Substitutions in a nanobody designed against an actinomycete deazaflavin-dependent oxidoreductase

The target was a nitroreductase family deazaflavin-dependent oxidoreductase from Actinomycetes, possibly a single domain of it.

Target sequence: MTDSSFRPERTYRPSRWRHIENVAMSTFTRAGLVPHSYLLATRGRRTGKIRRNPVLVVDLHGKRWLVAPYGSVGWVHNARAAGDVELSRRRDTRRYSIREVSAEEAGPVLRRYIELASATRRYFEASRNDPVERFVAEAGHHPVFELLPPT

Starting nanobody (VHH), numbered sequentially like the target: QVQLVESGGGLVQAGGSLRLSCAASERISSLFSMGWFRQAPGKEREFVAAIVVRTGSTDYADSVKGRFTISRDNNKNTISLQMNSLKPEDTAVYYCAAKTFWGFPGPSDDYAHWGQGTQVTVSS

Predicted complex (target, then binder):
């Protein structure tokens, strides 16, 4: 599988509109108005500053998971360095330890993820009707973390 | 899957007006944002206007500010683009696009749902 199929054509948008969208989405996520979505807080590994962004939390087999469909972006680096994250929804804020999972564990989670997150399906070669093995094969492009109780 | 269908394009003289409409196959209140983009021959697709469906917040490209107005109609399940004081450089195919709440895992640059486009031609 080549990287070209994971890099959809970018569409130019002004940075101001991106800001307006990001603020609105974060507000809706914090208010609990976006199903399955939480506001993720991570500590910047270099600055120590708290970074916040919305994420989708996958529920599967009694466990909860984070998925990074775009790969090792900023929040992924921060989460790996800290070993924990904070998730907020409505008035509930909780801290979790995280464990980055193997490709074999990630496969079922990624398949479930694309059922929930239709807009990001184009970042995946596999479709929701494909066997889990197709998602295992591309798990290296989509980091997955299990959410665990804090230590 | 969200389907989007544009209408209202056509030929108009410079200084004239057109109103584009975009119908969605789902209620637009279930979408996060919608917008209009355009592409002239030989040019990259460019942002024209967009709206956060639930709040009504909007933004416009500098080249169309004051001339174009994006609006929403939740009852008709559409967004519209009122284009006034049209210029020949507004000639392009205009596309409606939408983002769901789940297209936001990172850079938020990608609208996932697009219409087929409608031609707007402004003669001098």
């Amino acid at each position: 599988m080549t990287d070209s199929s994971f890099r959809p054509e970018r569409t130019y948008r002004p940075s101001r509109w991106r800001h307006i969208e990001n603020v609105a989405m974060s507000t809706f996520t914090r208010a609990g108005l976006v199903p399955h979505s939480y506001l993720l807080a991570t500590r910047g590994r270099r600055t120590g500053k708290i970074r916040r962004n919305p994420v989708l939390v996958v529920d599967l087999h009694g466990k909860r998971w984070l998925v990074a469909p775009y790969g090792s972006v900023g929040w992924v680096h921060n989460a790996r360095a800290a070993g924990d994250v904070e998730l907020s929804r409505r008035r509930d804020t909780r801290r979790y330890s995280i464990r980055e999972v193997s490709a074999e564990e990630a496969g079922p989670v990624l398949r479930r993820y694309i059922e929930l997150a239709s807009a990001t399906r184009r970042y995946f070669e596999a479709s929701r009707n494909d066997p889990v093995e197709r998602f295992v094969a591309e798990a290296g492009h989509h980091p997955v973390f299990e959410l665990l109780p804090p230590t | 899957q969200v389907q989007l269908v544009e209408s209202g394009g056509g030929l108009v003289q410079a200084g004239g007006s057109l109103r584009l409409s975009c119908a969605a196959s789902e209620r637009i209140s279930s979408l996060f944002s919608m917008g209009w983009f355009r592409q002239a021959p030989g040019k990259e697709r460019e942002f024209v206007a967009a709206i956060v469906v639930r709040t009504g917040s909007t933004d416009y490209a500098d080249s169309v500010k004051g001339r174009f107005t994006i609006s929403r109609d939740n009852n008709k399940n559409t967004i519209s683009l009122q284009m006034n004081s049209l210029k020949p450089e507004d000639t392009a195919v205009y596309y409606c696009a939408a983002k769901t709440f789940w297209g936001f895992p990172g850079p938020s640059d990608d609208y996932a749902h697009w219409g087929q486009g409608t031609q707007v031609t402004v003669s001098s």

All structures and binding outcomes here were computed rather than measured.

Trial 1 changed binder Phe32 to Lys in CDR1 and Lys99 to Met in CDR3. Next to the starting design, the first reference, the variant was predicted to bind far worse. Phe32 had rested against target Glu21, Ala24, Met25 and Phe28, while Lys99 had formed a salt bridge with Glu21. No reliable complex emerged. Either charging a largely nonpolar contact or removing the salt bridge could have been responsible, and both substitutions were dropped.

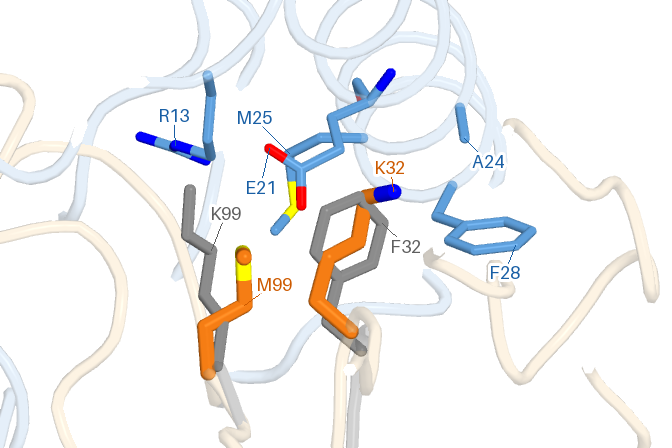
Phe32 to Lys and Lys99 to Met, overlaid on the earlier pose near target Arg13, Glu21, Met25 and Phe28, with old side chains gray, new ones orange and target residues blue. Each close-up shows one of several predicted models, with close polar atoms joined by dashes; the text counts only contacts that most of the models share.

In trial 2, with binder Ser57 to Ile in CDR2, predicted affinity fell sharply. The serine had only grazed target Trp17 and Ile20, and the variant could not be placed with confidence. A branched side chain may have crowded the loop, but such faint contacts did not explain the loss. Ser57 stayed.

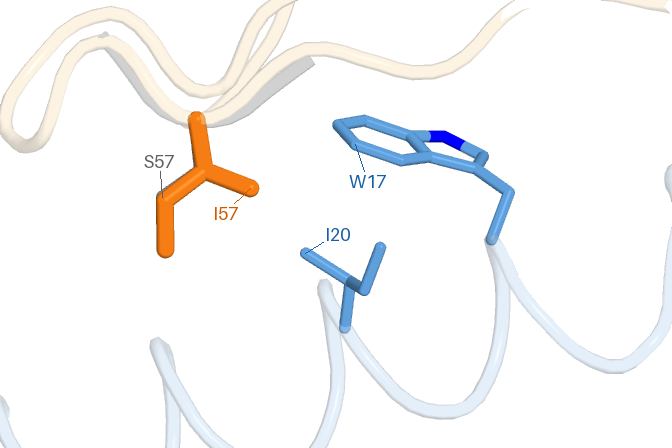
Ser57 to Ile, overlaid on the earlier pose beside target Trp17 and Ile20.

Trial 3 paired binder Lys99 to Met with Pro105 to Val, both in CDR3. Predicted affinity was greatly diminished versus the reference. Methionine removed an unfavorable like charge near target Arg13, but could not replace the salt bridge to Glu21. Pro105 had lightly touched target Pro69, Tyr70 and Trp75, and its ring may have shaped the loop. With no dependable pose and Lys99 again changed in company, the cause remained open. Neither substitution was kept.

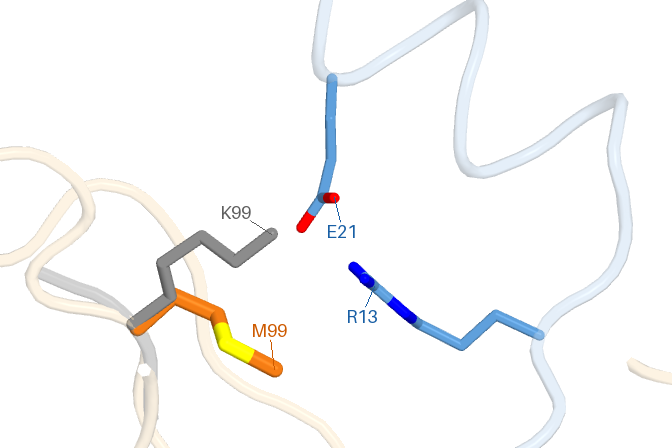
Lys99 to Met, overlaid on the earlier pose near target Arg13 and Glu21.

Trial 4 tested binder Phe32 to Ile alone. The takeaway was that predicted binding deteriorated badly. The variant had no convincing pose, although isoleucine is also hydrophobic. This suggested that the helical surface formed by target Glu21, Ala24, Met25 and Phe28 needed the breadth of an aromatic ring, which lysine had lacked too. Phe32 was retained.

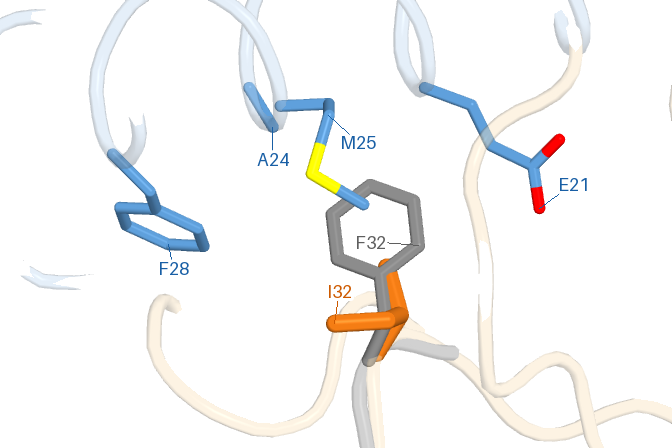
Phe32 to Ile, overlaid on the earlier pose against target Glu21, Ala24, Met25 and Phe28.

Trial 5 changed binder Gly103 to His in CDR3. Next to the reference, this variant was predicted to bind better. Glycine had scarcely reached target Tyr70 and Thr120, whereas histidine packed against Ala119. Binder Lys99 also settled against target Glu21, although binder Asp109 lost a backbone hydrogen bond to target Arg13. The ring probably filled space that glycine had left empty. This became the reference.

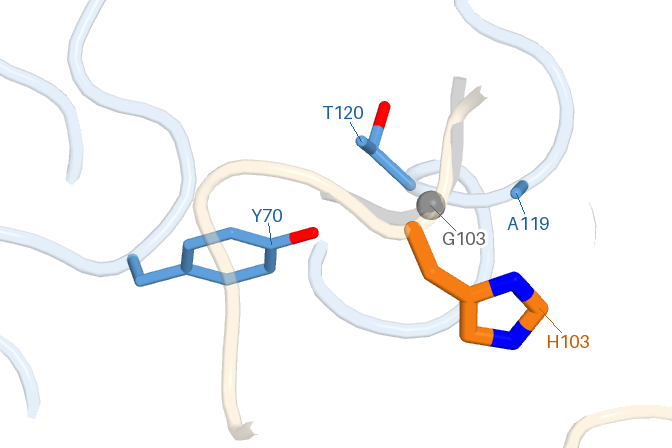
Gly103 to His near target Tyr70, Ala119 and Thr120.

In trial 6, with binder Ala50 to Asn and Asp59 to Arg in CDR2, predicted affinity dropped steeply. Ala50 had lain against target Trp17. Asp59 had contacted target Arg16, Trp17 and Ile20, forming a salt bridge with Arg16 and a hydrogen bond to the Trp17 backbone. The variant's placement was uncertain. Arginine probably turned attraction into repulsion, and asparagine may have crowded the tryptophan, but the effects were not separated. Both were discarded.

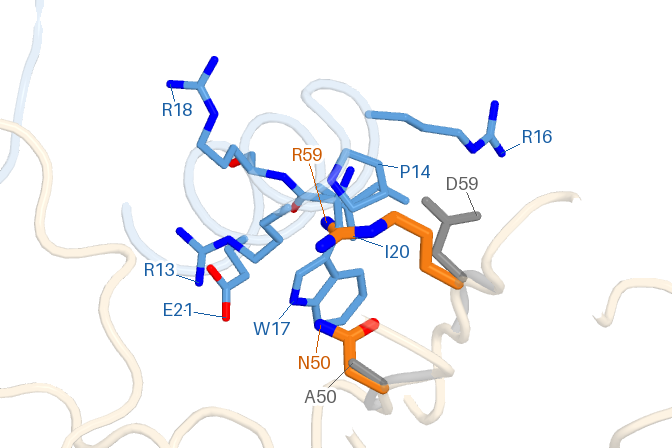
Asp59 to Arg and Ala50 to Asn, overlaid on the earlier pose around target Arg16, Trp17 and Ile20.

Trial 7 changed binder Trp102 to Pro in CDR3. Predicted affinity improved over the reference. Tryptophan had spread across target Val34, Pro35, Ser37, Leu56 and Ala117, and proline kept only the Ala117 contact. However, binder Phe104 left target Met25 and gained the strand residues Val55 and Leu56, while binder Pro105 reached target Asn22. The smaller, more rigid residue seemed to let its neighbors seat better. The variant became the reference.

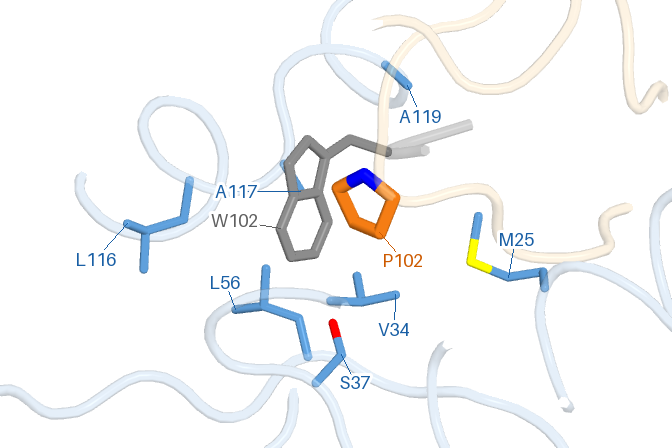
Trp102 to Pro near target Val34, Ser37, Leu56 and Ala117.

Trial 8 tested binder Thr100 to Phe in CDR3. Here, predicted binding deteriorated severely. Threonine had sat at the edge of contact with target Ser118 and Ala119, and the variant yielded no trustworthy complex. There may have been too little room for a phenyl ring beside that helix. Thr100 stayed.

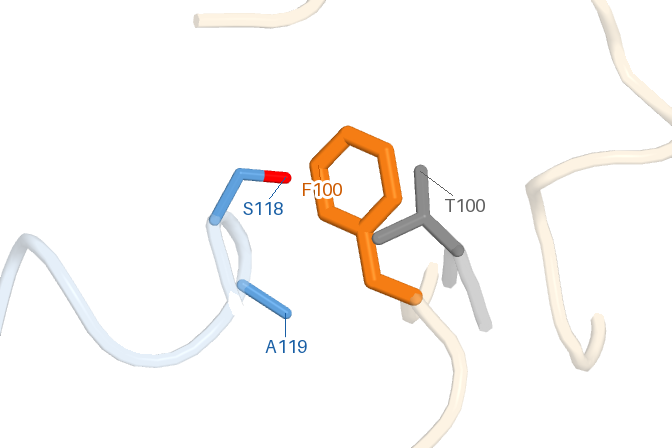
Thr100 to Phe beside target Ser118 and Ala119.

Trial 9 changed binder Asp110 to Glu in CDR3. Compared with the reference, the variant was expected to bind far worse. Aspartate had only brushed target Thr11, Arg13, Arg122 and Tyr123. Glutamate preserved the charge and added just a methylene group, yet no confident arrangement was found. The contacts offered no clear explanation, and the substitution was dropped.

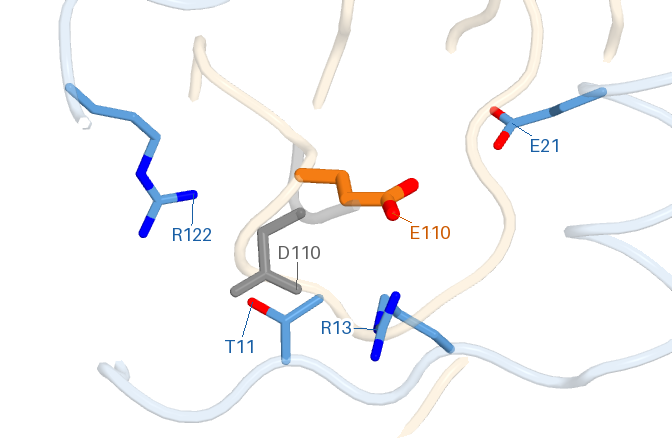
Asp110 to Glu, overlaid on the earlier pose near target Thr11, Arg13 and Arg122.

In trial 10, with binder Asp110 to Tyr, predicted affinity fell. Tyrosine made more contact than aspartate, packing against target Pro8 and Arg122 and hydrogen bonding to the latter, but binder Asp109 now lay near the like charge of target Glu21. Since glutamate had fared poorly too, lost charge could not be the whole explanation, and the position appeared to prefer a short side chain. Asp110 remained.

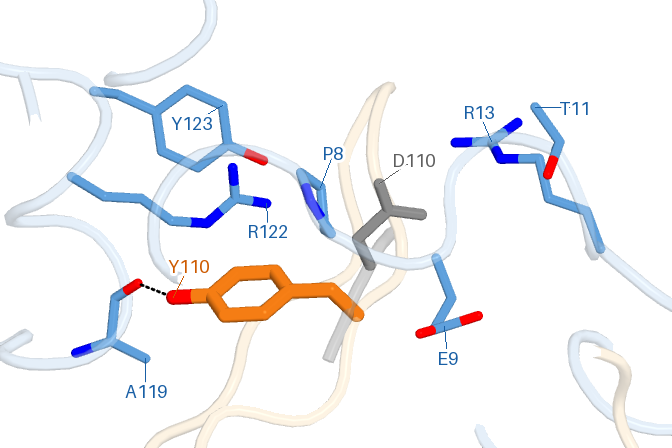
Asp110 to Tyr near target Pro8, Arg13 and Arg122.

Trial 11 combined binder Thr55 to Ile in CDR2 with Ser108 to Gly in CDR3. Predicted affinity improved on that of the reference. Isoleucine kept threonine's contact with target Phe28 while offering the ring a wholly nonpolar surface. Ser108 had skimmed target Arg13 and Tyr123, whereas glycine made a backbone hydrogen bond to Tyr123, perhaps through added flexibility. Binder Pro107 and Tyr111 also gained packing against target Arg7 and Arg13, respectively. Either substitution might have supplied the benefit, and both entered the reference.

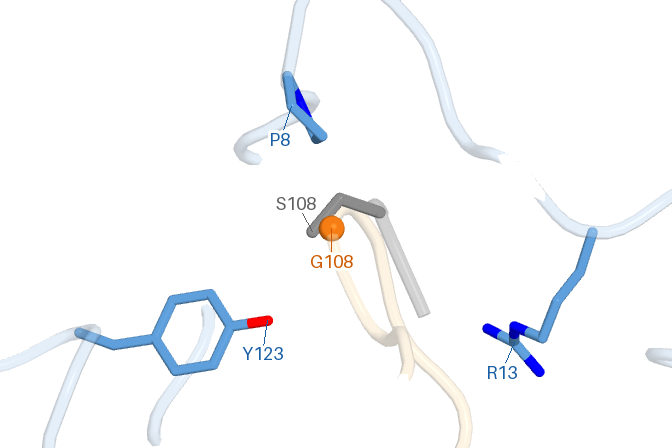
Ser108 to Gly near target Arg13 and Tyr123.

Trial 12 tested binder Thr58 to Asp in CDR2. The takeaway was that predicted binding held about steady. Both side chains stayed peripheral to target Trp17 and Ile20, so the new charge apparently had little to act on. Elsewhere, binder Asp109 gained a salt bridge with target Arg18, and binder Pro107 lost contact with target Arg7. The reference was unchanged.

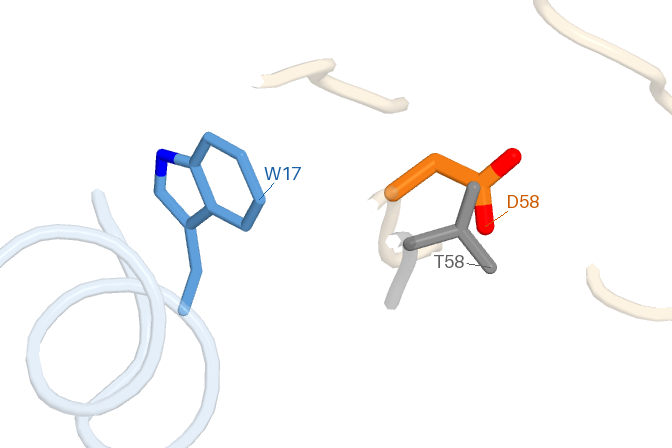
Thr58 to Asp near target Trp17.

Trial 13 changed binder Arg54 to Leu in CDR2 and Ala112 to Asn in CDR3. Next to the reference, the variant was predicted to bind better. Arginine had hardly engaged target Phe28 and Leu33, while leucine packed against Phe28, a natural partner for a nonpolar side chain. Ala112 had just reached target Arg122, while asparagine rested on Ala119.

Binder Asp110 also gained a hydrogen bond to target Thr11 and packing against Arg122. There were costs, including the hydrogen bonds from binder Gly108 to target Tyr123 and from binder Tyr111 to target Glu21, and binder Asp109 came near Glu21. The pair was carried into the reference, with neither credited alone.

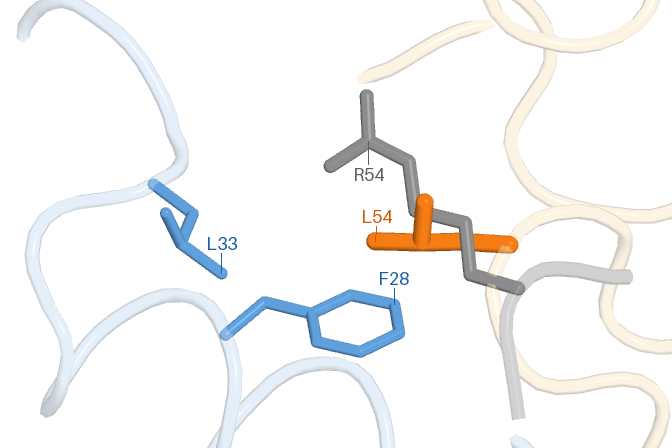
Arg54 to Leu beside target Phe28 and Leu33.

In trial 14, with binder Ala50 to Gly in CDR2 and Phe101 to Val in CDR3, predicted affinity fell a long way. Glycine gave up most of alanine's contact with target Trp17. Phe101 had covered target Met25, Phe28 and Val34, but valine reached only Met25. Binder His103 shifted to target Ala119, abandoning the packing on Glu21 and Met25 and the hydrogen bond to Asn22 that it had by then acquired. Both truncations plausibly left nonpolar surface uncovered, and neither was kept.

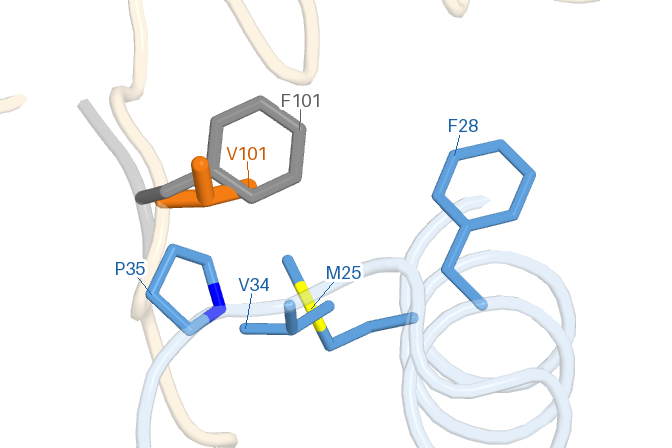
Phe101 to Val near target Met25, Phe28 and Val34.

Trial 15 paired binder Asp59 to Thr in CDR2 with Gly108 to Asp in CDR3. Predicted affinity was much diminished versus the reference. Asp108, where glycine had made little contact, formed a salt bridge with target Arg122 and a backbone hydrogen bond to Tyr123. Thr59, however, kept only the packing on target Trp17, losing the backbone hydrogen bond, the Ile20 contact and the Arg16 salt bridge. Binder Phe47 and Val52 also came away from that helix. As in trial 6, the result suggested that Asp59 was an anchor without isolating it. Both were dropped.

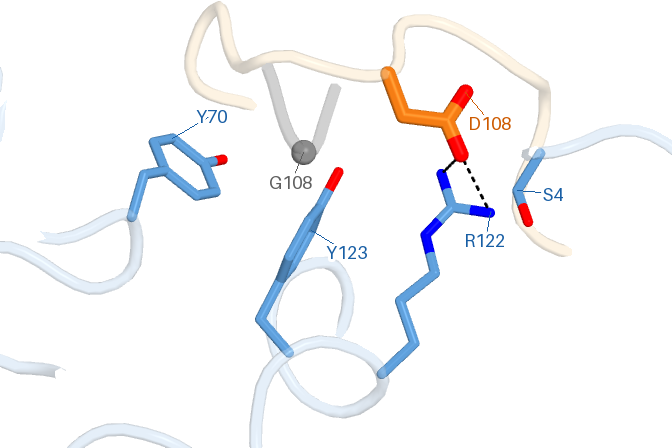
Gly108 to Asp near target Tyr70, Arg122 and Tyr123.

Trial 16 tested binder Leu54 to Phe in CDR2 with Phe104 to Met in CDR3. Here, predicted binding deteriorated. Phe54 contacted target Phe28 much as leucine had. Met104 retained target Val55, Leu56, Tyr70 and Thr120 and added a backbone hydrogen bond to Tyr70, but lost target Pro54. Binder Asp59 also lost its hydrogen bond to target Trp17, and binder Pro107 left target Tyr70. Flexible methionine may have filled the site less well than a ring, though Phe54 could have contributed. The reference stood.

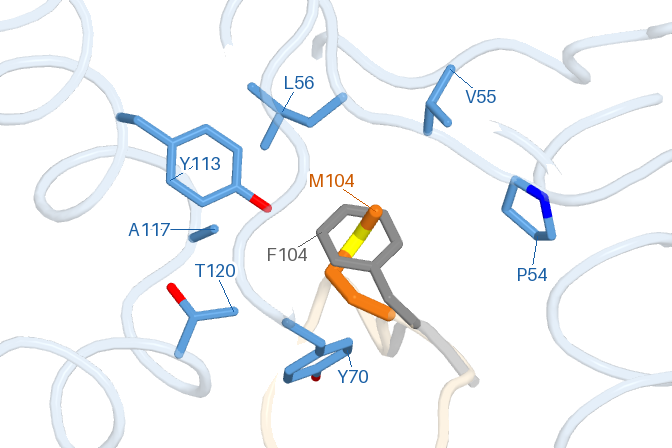
Phe104 to Met among target Pro54, Val55, Leu56, Tyr70 and Thr120.

Trial 17 changed binder Ser33 to Arg in CDR1. Next to the reference, the variant was predicted to bind far worse. Serine had hydrogen bonded to target Glu21. Arginine might in principle pair with that glutamate, but no credible pose resulted, suggesting that the long side chain did not fit. Ser33 was retained.

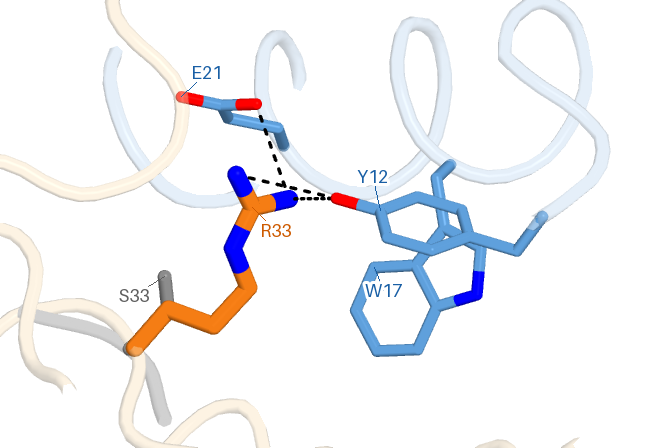
Ser33 to Arg, overlaid on the earlier pose near target Tyr12, Trp17 and Glu21.

The best design overall came from trial 13 and was predicted to bind far better than the starting nanobody, with a confidently modelled interface. It carried Arg54 to Leu, Thr55 to Ile, Trp102 to Pro, Gly103 to His, Ser108 to Gly and Ala112 to Asn.

Final sequence: QVQLVESGGGLVQAGGSLRLSCAASERISSLFSMGWFRQAPGKEREFVAAIVVLIGSTDYADSVKGRFTISRDNNKNTISLQMNSLKPEDTAVYYCAAKTFPHFPGPGDDYNHWGQGTQVTVSS

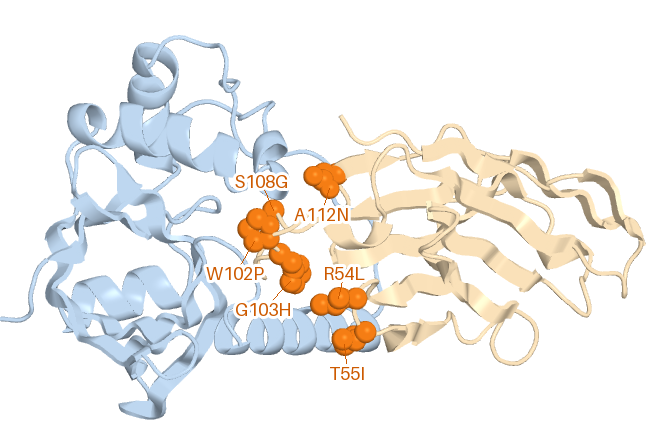
The whole final complex, with the target pale blue, the binder pale orange and side chains that differ from the start as orange spheres.

The predictions favored close coverage of the target helix from Arg16 to Phe28. On the binder, that meant aromatic rings at 32 and 101 over its Met25 and Phe28 end, nonpolar Leu54 and Ile55 beside Phe28, and Phe47, Ala50 and Val52 around Trp17. The helix's charges were matched by binder Asp59 at target Arg16, and by binder Lys99 and a small Ser33 at target Glu21. Of these, only Phe32 and Ser33 were tested alone.

In CDR3, the predictions favored a compact proline at 102 and histidine at 103, with Phe104 seated among target Pro54, Val55, Leu56, Tyr70 and Thr120. They also favored a small threonine at 100, which finally hydrogen bonded to target Ser118, and a short aspartate at 110. In the final model, binder Asp109 and Asp110 formed salt bridges with target Arg13 and Arg122, respectively.

The predictions argued against shrinking the aromatic contacts, removing the charges that faced the helix, or enlarging binder positions 33, 57, 100 and 110. A faint contact did not reliably signal spare room, and a new salt bridge or hydrogen bond did not ensure better predicted binding when established contacts were lost.